# Side-chain swaps at a nanobody interface with a DUF1844 protein

The target is a bacterial DUF1844 domain-containing protein.

Target sequence: MEEQQPQSEQATQEEQAQKQPVDVVTFVLWLIDELQAQAWIKMGLWKDPISGELHTDLPQAKIAIDGVAALAEVLKPHITDSQRRDLERLLTDLRLNFVQRSAGG

Starting nanobody, numbered sequentially: EVQLVESGGGLVQPGGSLRLSCAASGFLLEYFRMSWVRQAPGKGLEWIGRIAVLNLVNYNPSLKSLVTISRDNSKNTLYLQMNSLRAEDTATYYCARSASMFYGYDYWGQGTTVTVSS

This is the structural model for those sequences.
């Protein structure tokens, strides 16, 4: 699995994609993607993948949003201006929705 | 309601190129993890790649040189560009949505069929 050549023919190619050393900036961007998904789920705006239902747990949503913000601060000097703007927009959207969900609506 | 509708499939000659579209409705695809997956006749599903927040993209290593995934958030549409097509690329191509890498896809499109033939 350590090559891009057609010798790797298994249907589990996702698990074999890590032949190269991990770029930490890219890795953290994927962590941000996971945390922002959890924020939406815990705000009750996306269905929970296990139950298939909408559930709200605002303390958990806040933890996820704060995690995104902290990781974003670490990444800001290491990403493009475009990525930085998109990240700021994501945080704004998450925070606005958190406030709205906290007010009961 | 969530819907994913693929289009752009058809008959193409070997060496040709094709761009597939996946129109999303009922959600904003910008924040969701979206994947392209294909299934050749009589075969299992093969993951092509995914795009996530901040235009993060990851590809199946065996297909990386042949495909490009992109999206247009203003049209809420995901794209798959395929180049240098070969007969083995004949398949039904699906887009799929996921909220978490820990769990599978919660919504799939109906698929669009690509046939690569002389």

All structures and outcomes here are computed predictions, and none comes from a binding measurement.

## The three CDR loops

The mutant R33G/S100P/Y107G scores far below the starting design, which remains the template. Binder Arg33 originally lies against target Trp30 and forms salt bridges with Asp33 and Glu34, while binder Ser100 grazes Glu34 and Tyr107 hydrogen-bonds to target Lys47. The mutant cannot be placed reliably on the target. Lost charge pairing is a plausible cause, but the swaps are not tested separately.

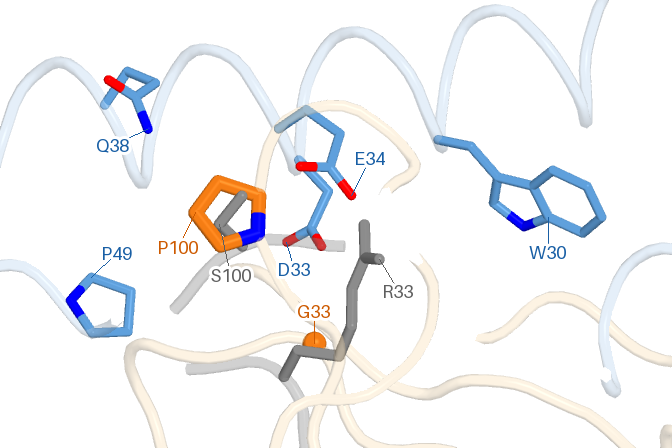
R33G and S100P are shown near target Trp30, Asp33, Glu34 and Pro49, with old side chains gray, new ones orange and target residues blue. Each close-up shows one of several predicted models, with close polar atoms joined by dashes; a bond that most other predictions lack is treated as absent in the text.

With V53I/F102R, the modelled interface improves. In CDR2, Ile53 gives up valine's backbone hydrogen bond to target Asp33, but its extra carbon extends the packing to target Ile32 and Gln36. In CDR3, Arg102 only brushes target Glu34 and Gln38, though its charge may suit the acidic Glu34 better than phenylalanine does. Binder Tyr107 loses its bond to target Lys47. Either swap could account for the gain, and both enter the template.

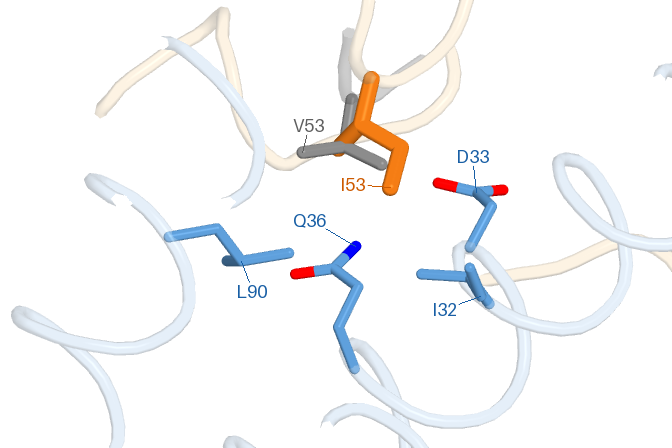
V53I is shown with target Ile32, Asp33, Gln36 and Leu90.

Y31W/A52E scores far below the template and yields no dependable docked structure. Binder Tyr31 normally nestles among target Trp40, Trp46, Leu90 and Asp93, hydrogen-bonding to Asp93 and, through the backbone, to Gln36. Tryptophan may fit this site poorly, and glutamate at binder position 52 would bring negative charge near target Asp33.

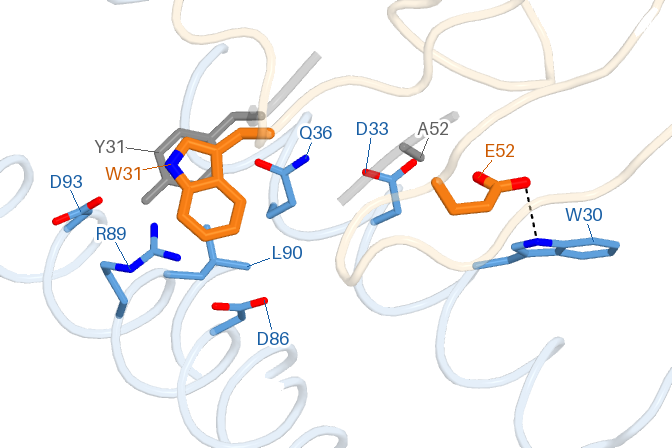
Y31W and A52E appear with target residues including Trp30, Asp33, Gln36, Leu90 and Asp93.

L28P/F32Y/A52I scores above the template and replaces it. Binder Ile52 rests against target Asp33, whereas alanine touched Trp30. Binder Tyr32 keeps phenylalanine's contact with target Trp46, and position 28 makes no lasting contact before or after. Binder Arg33 and Arg50 both leave target Trp30. Fuller packing at position 52 is one possible reason for the gain, although no swap is isolated.

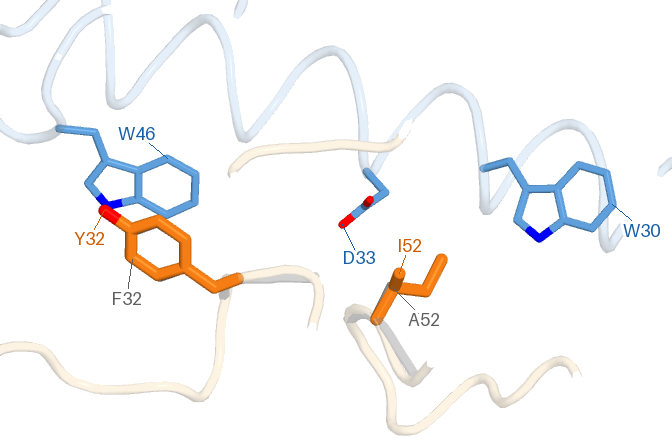
A52I and F32Y are drawn beside target Trp30, Asp33 and Trp46.

## Contacts with the target's loop and helices

The modelled interface deteriorates with R50K/Y103V. Binder Lys50 preserves arginine's salt bridge to target Glu14. In CDR3, Tyr103 covers Pro49 and Ile50 of the target loop and hydrogen-bonds to target Gln38, while valine retains only Pro49. The bond between binder Ser100 and target Glu34 also disappears, so the lost contacts point toward CDR3.

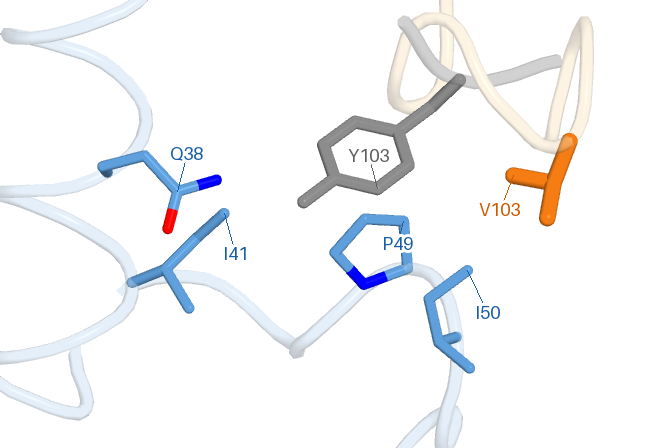
Y103V is shown with target Gln38, Ile41, Pro49 and Ile50.

E30G/I52S falls far below the template. Glycine removes the salt bridge from binder Glu30 to target Arg89, and Ser52 trades packing against target Asp33 for a hydrogen bond. That bond and new ones elsewhere apparently cannot make up for the missing charge, bulk or both.

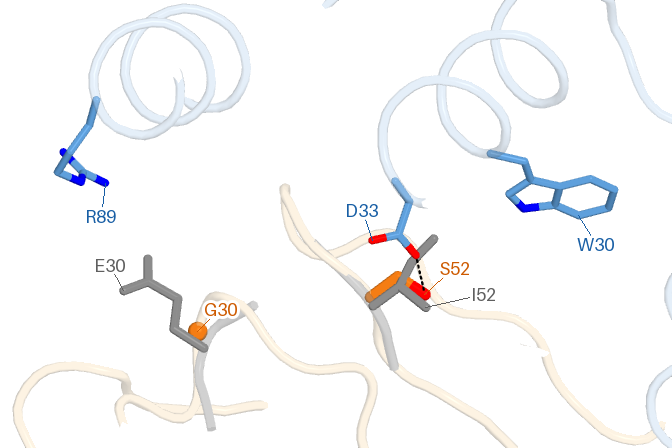
I52S and E30G appear near target Trp30, Asp33 and Arg89.

On its own, Y103I scores below the template. Like valine, isoleucine touches target Pro49 but loses Ile50 and Gln38, and binder Ser100 again releases target Glu34. Binder Ala99 also leaves target Trp46. A branched aliphatic side chain seems too short to span this site, and it offers no hydrogen-bonding group.

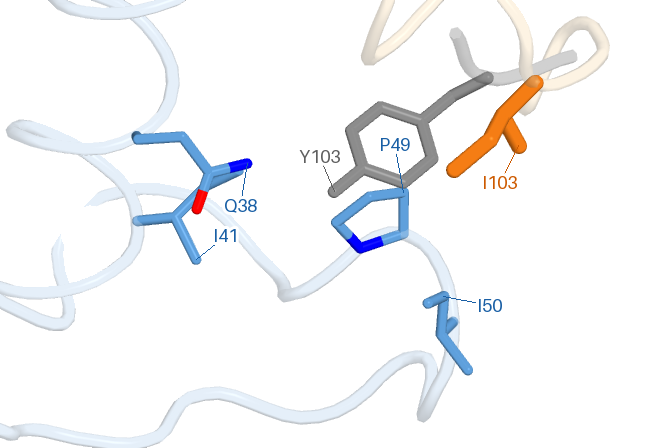
Y103I is drawn with target Gln38, Ile41, Pro49 and Ile50.

Y103W also scores below the template. Tryptophan maintains contact with both Pro49 and Ile50 of the target, yet makes no bond to Gln38. Every replacement tried for binder Tyr103 loses this bond, which suggests that the hydroxyl matters alongside the ring.

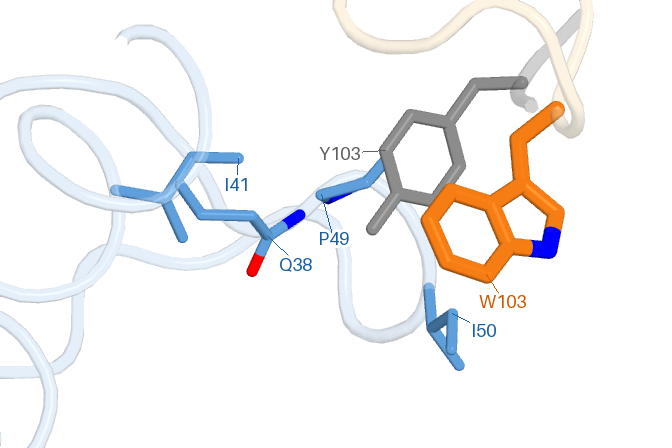
Y103W is shown beside target Gln38, Ile41, Pro49 and Ile50.

With Y32I in CDR1, the modelled interface deteriorates sharply. Isoleucine still meets target Trp46, but the nanobody shifts and its Ala99 loses that same residue. Since phenylalanine and tyrosine both serve here, a flat aromatic ring probably helps seat the binder against the tryptophan.

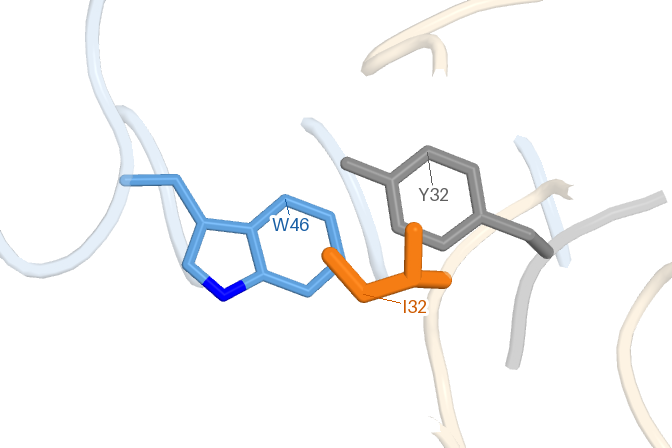
Y32I appears next to target Trp46.

R50Q scores about level with the template, which keeps arginine. Binder Gln50 exchanges the salt bridge to target Glu14 for packing against target Trp30, which binder Arg33 also regains. The new contacts may offset the lost charge pair.

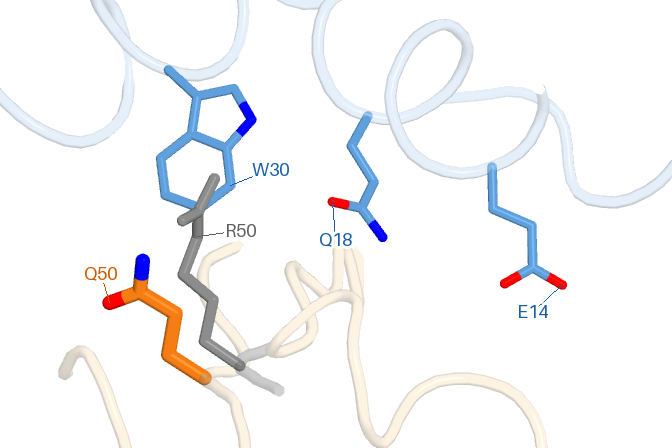
R50Q is drawn with target Glu14, Gln18 and Trp30.

## CDR2 and the surrounding surface

The mutant L54F/S100T/Y105R scores far below the template. Binder Leu54 sits against target Gln83, Asp86 and Leu87; phenylalanine leaves Gln83 and reaches target Leu29 and Ile32, and the nanobody moves. In CDR3, Thr100 loses serine's hydrogen bond to target Glu34, Arg105 loses tyrosine's to target Glu14, and Met101 loses its backbone bond to Glu34. Extra bulk in CDR2 and broken bonds in CDR3 are both plausible causes.

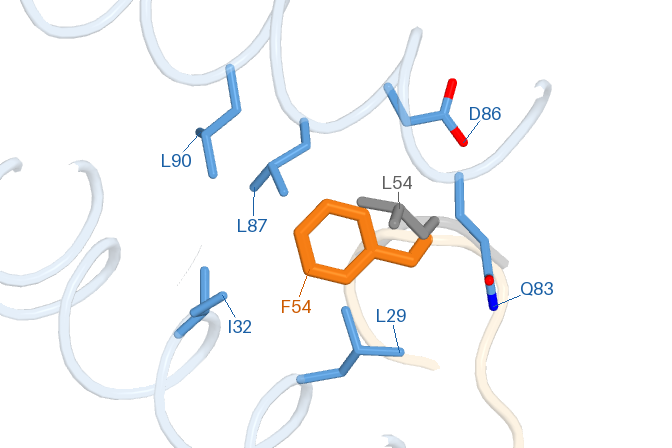
L54F is shown among target Leu29, Ile32, Gln83, Asp86, Leu87 and Leu90.

I53L makes the modelled interface deteriorate. Leucine recovers the backbone bond to target Asp33 and touches Leu90, but gives up target Ile32 and Gln36. Valine lacks those same contacts, so isoleucine's particular shape appears to suit this helix face.

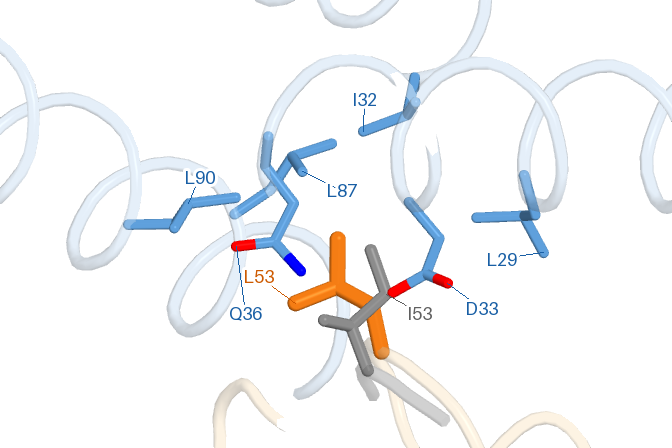
I53L appears with target residues including Ile32, Asp33, Gln36 and Leu90.

V57T scores above the template and is carried forward. Neither side chain at this CDR2 position holds a stable contact with the target. The only new proximity puts binder Glu30 near the like-charged target Asp93, so the contacts do not explain the gain.

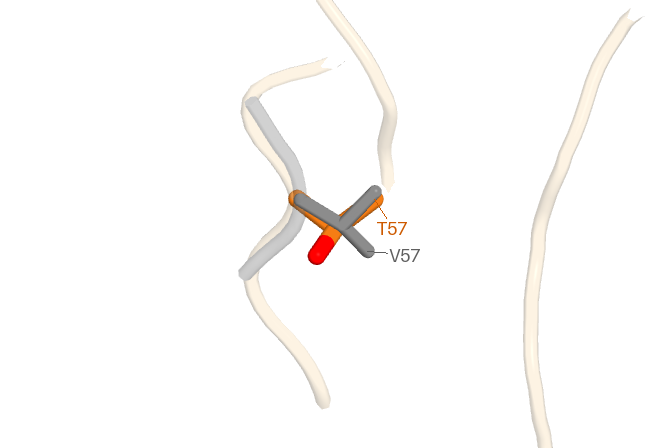
V57T is shown with no target residue close enough to draw.

## CDR3 and nearby CDR positions

R102N drops far below the template. By this stage binder Arg102 lies against target Glu34 and makes a backbone hydrogen bond to it, whereas asparagine has no persistent contact. Binder Met101 also loses target Trp30, and Tyr103 its bond to target Gln38. A long, positive side chain may therefore steady this stretch of CDR3.

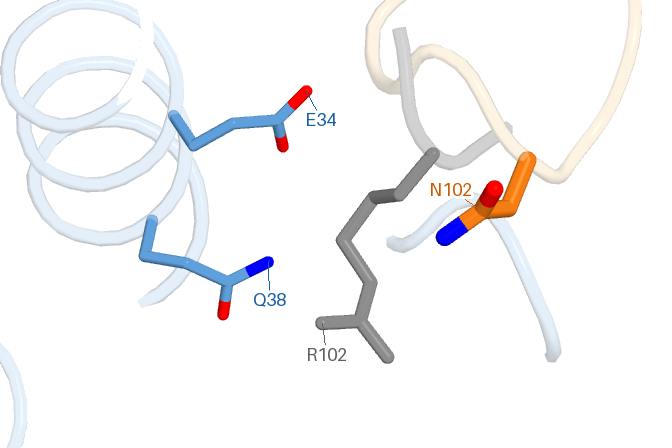
R102N is drawn near target Glu34 and Gln38.

With A99P, the modelled interface deteriorates greatly. Proline keeps alanine's contact with target Trp46 and adds Pro49, but binder Arg102 detaches from target Glu34. The rigid ring may constrain CDR3 in a way that costs more than the added packing provides.

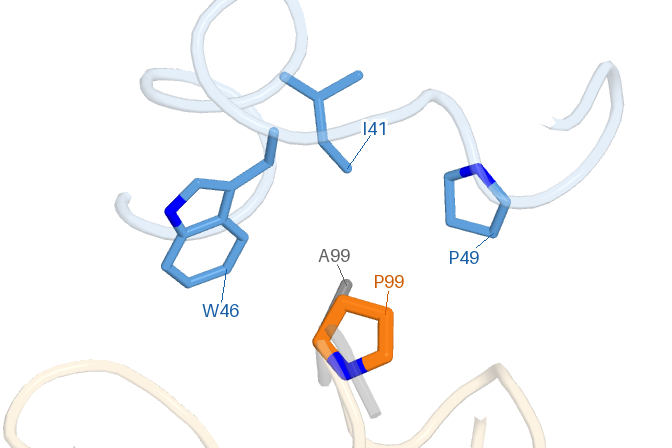
A99P is shown with target Ile41, Trp46 and Pro49.

N55G/A99P scores roughly even with the template and is not adopted. Binder Pro99 again touches target Trp46 and Pro49, but this time binder Arg102 stays on target Glu34. Glycine thus appears to offset the proline's cost. The contacts do not show how, since CDR2 position 55 has no regular target partner as either residue.

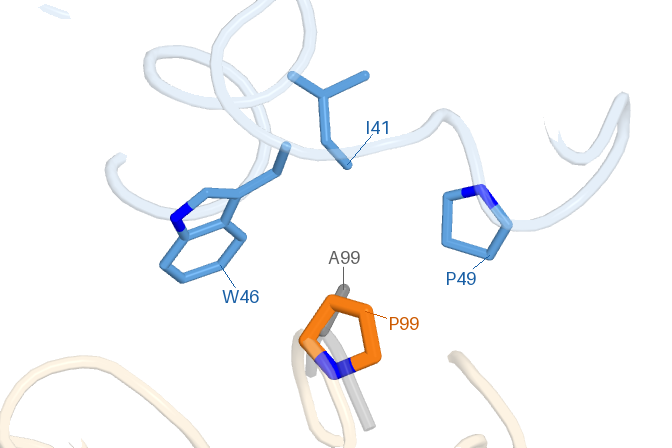
A99P, from the N55G/A99P mutant, appears with target Ile41, Trp46 and Pro49.

S35N scores far below the template. Both side chains at this CDR1 position merely skim target Glu14, yet binder Ser100 and Arg102 lose their hydrogen bonds to target Glu34, while binder Arg33 pairs with target Asp33 and Glu34. The larger asparagine may act indirectly, rearranging its neighbors at the expense of CDR3.

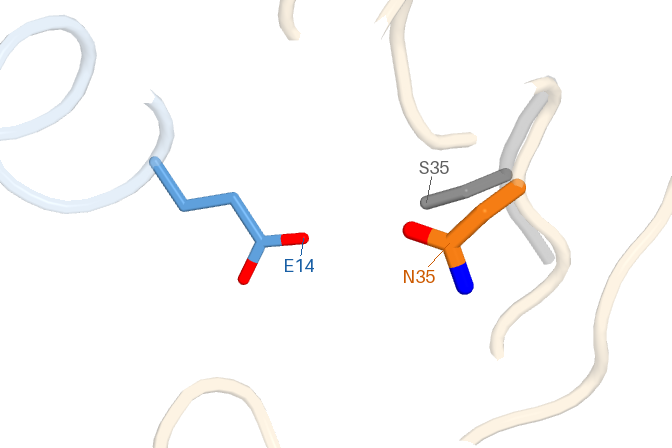
S35N is drawn beside target Glu14.

## The whole interface

The best design carries L28P/F32Y/A52I/V53I/V57T/F102R. It scores far above the starting nanobody, and its interface is predicted with confidence.

Final sequence: EVQLVESGGGLVQPGGSLRLSCAASGFPLEYYRMSWVRQAPGKGLEWIGRIIILNLTNYNPSLKSLVTISRDNSKNTLYLQMNSLRAEDTATYYCARSASMRYGYDYWGQGTTVTVSS

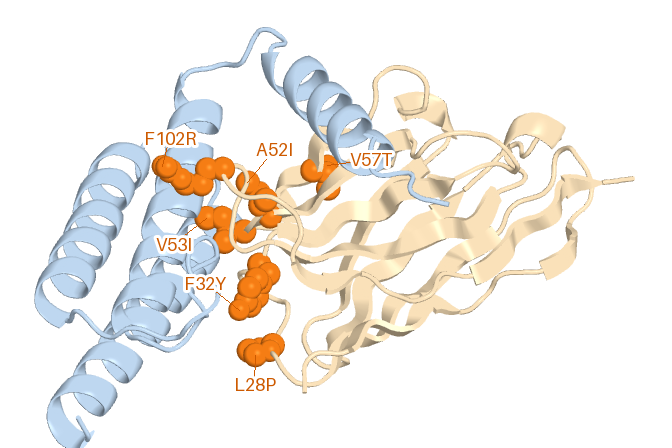
The final complex shows the target in pale blue and the binder in pale orange, with side chains that differ from the start as orange spheres.

In CDR1, the predictions favor aromatic residues around target Trp46: binder Tyr31, which also bonds to target Asp93, and a ring at position 32. Binder Glu30 supplies a charge partner for target Arg89. In CDR2 they favor aliphatic packing, with binder Ile52 and Ile53 on the helix around target Asp33 and binder Leu54 against target Leu87. Threonine is preferred to valine at position 57 for no visible reason, and position 50 tolerates glutamine.

In CDR3, the favored arrangement has binder Ser100, Met101 and Arg102 hydrogen-bonding to target Glu34, binder Tyr103 bridging target Gln38 and the Pro49–Ile50 loop, and binder Tyr105 reaching target Glu14. Single swaps argue against isoleucine at binder position 32, asparagine at 35 or 102, leucine at 53, isoleucine or tryptophan at 103, and proline at 99 without Gly55. Removing the charge at binder position 30 or 33, or enlarging 31 or 54, also looks risky, although that evidence comes only from combined swaps.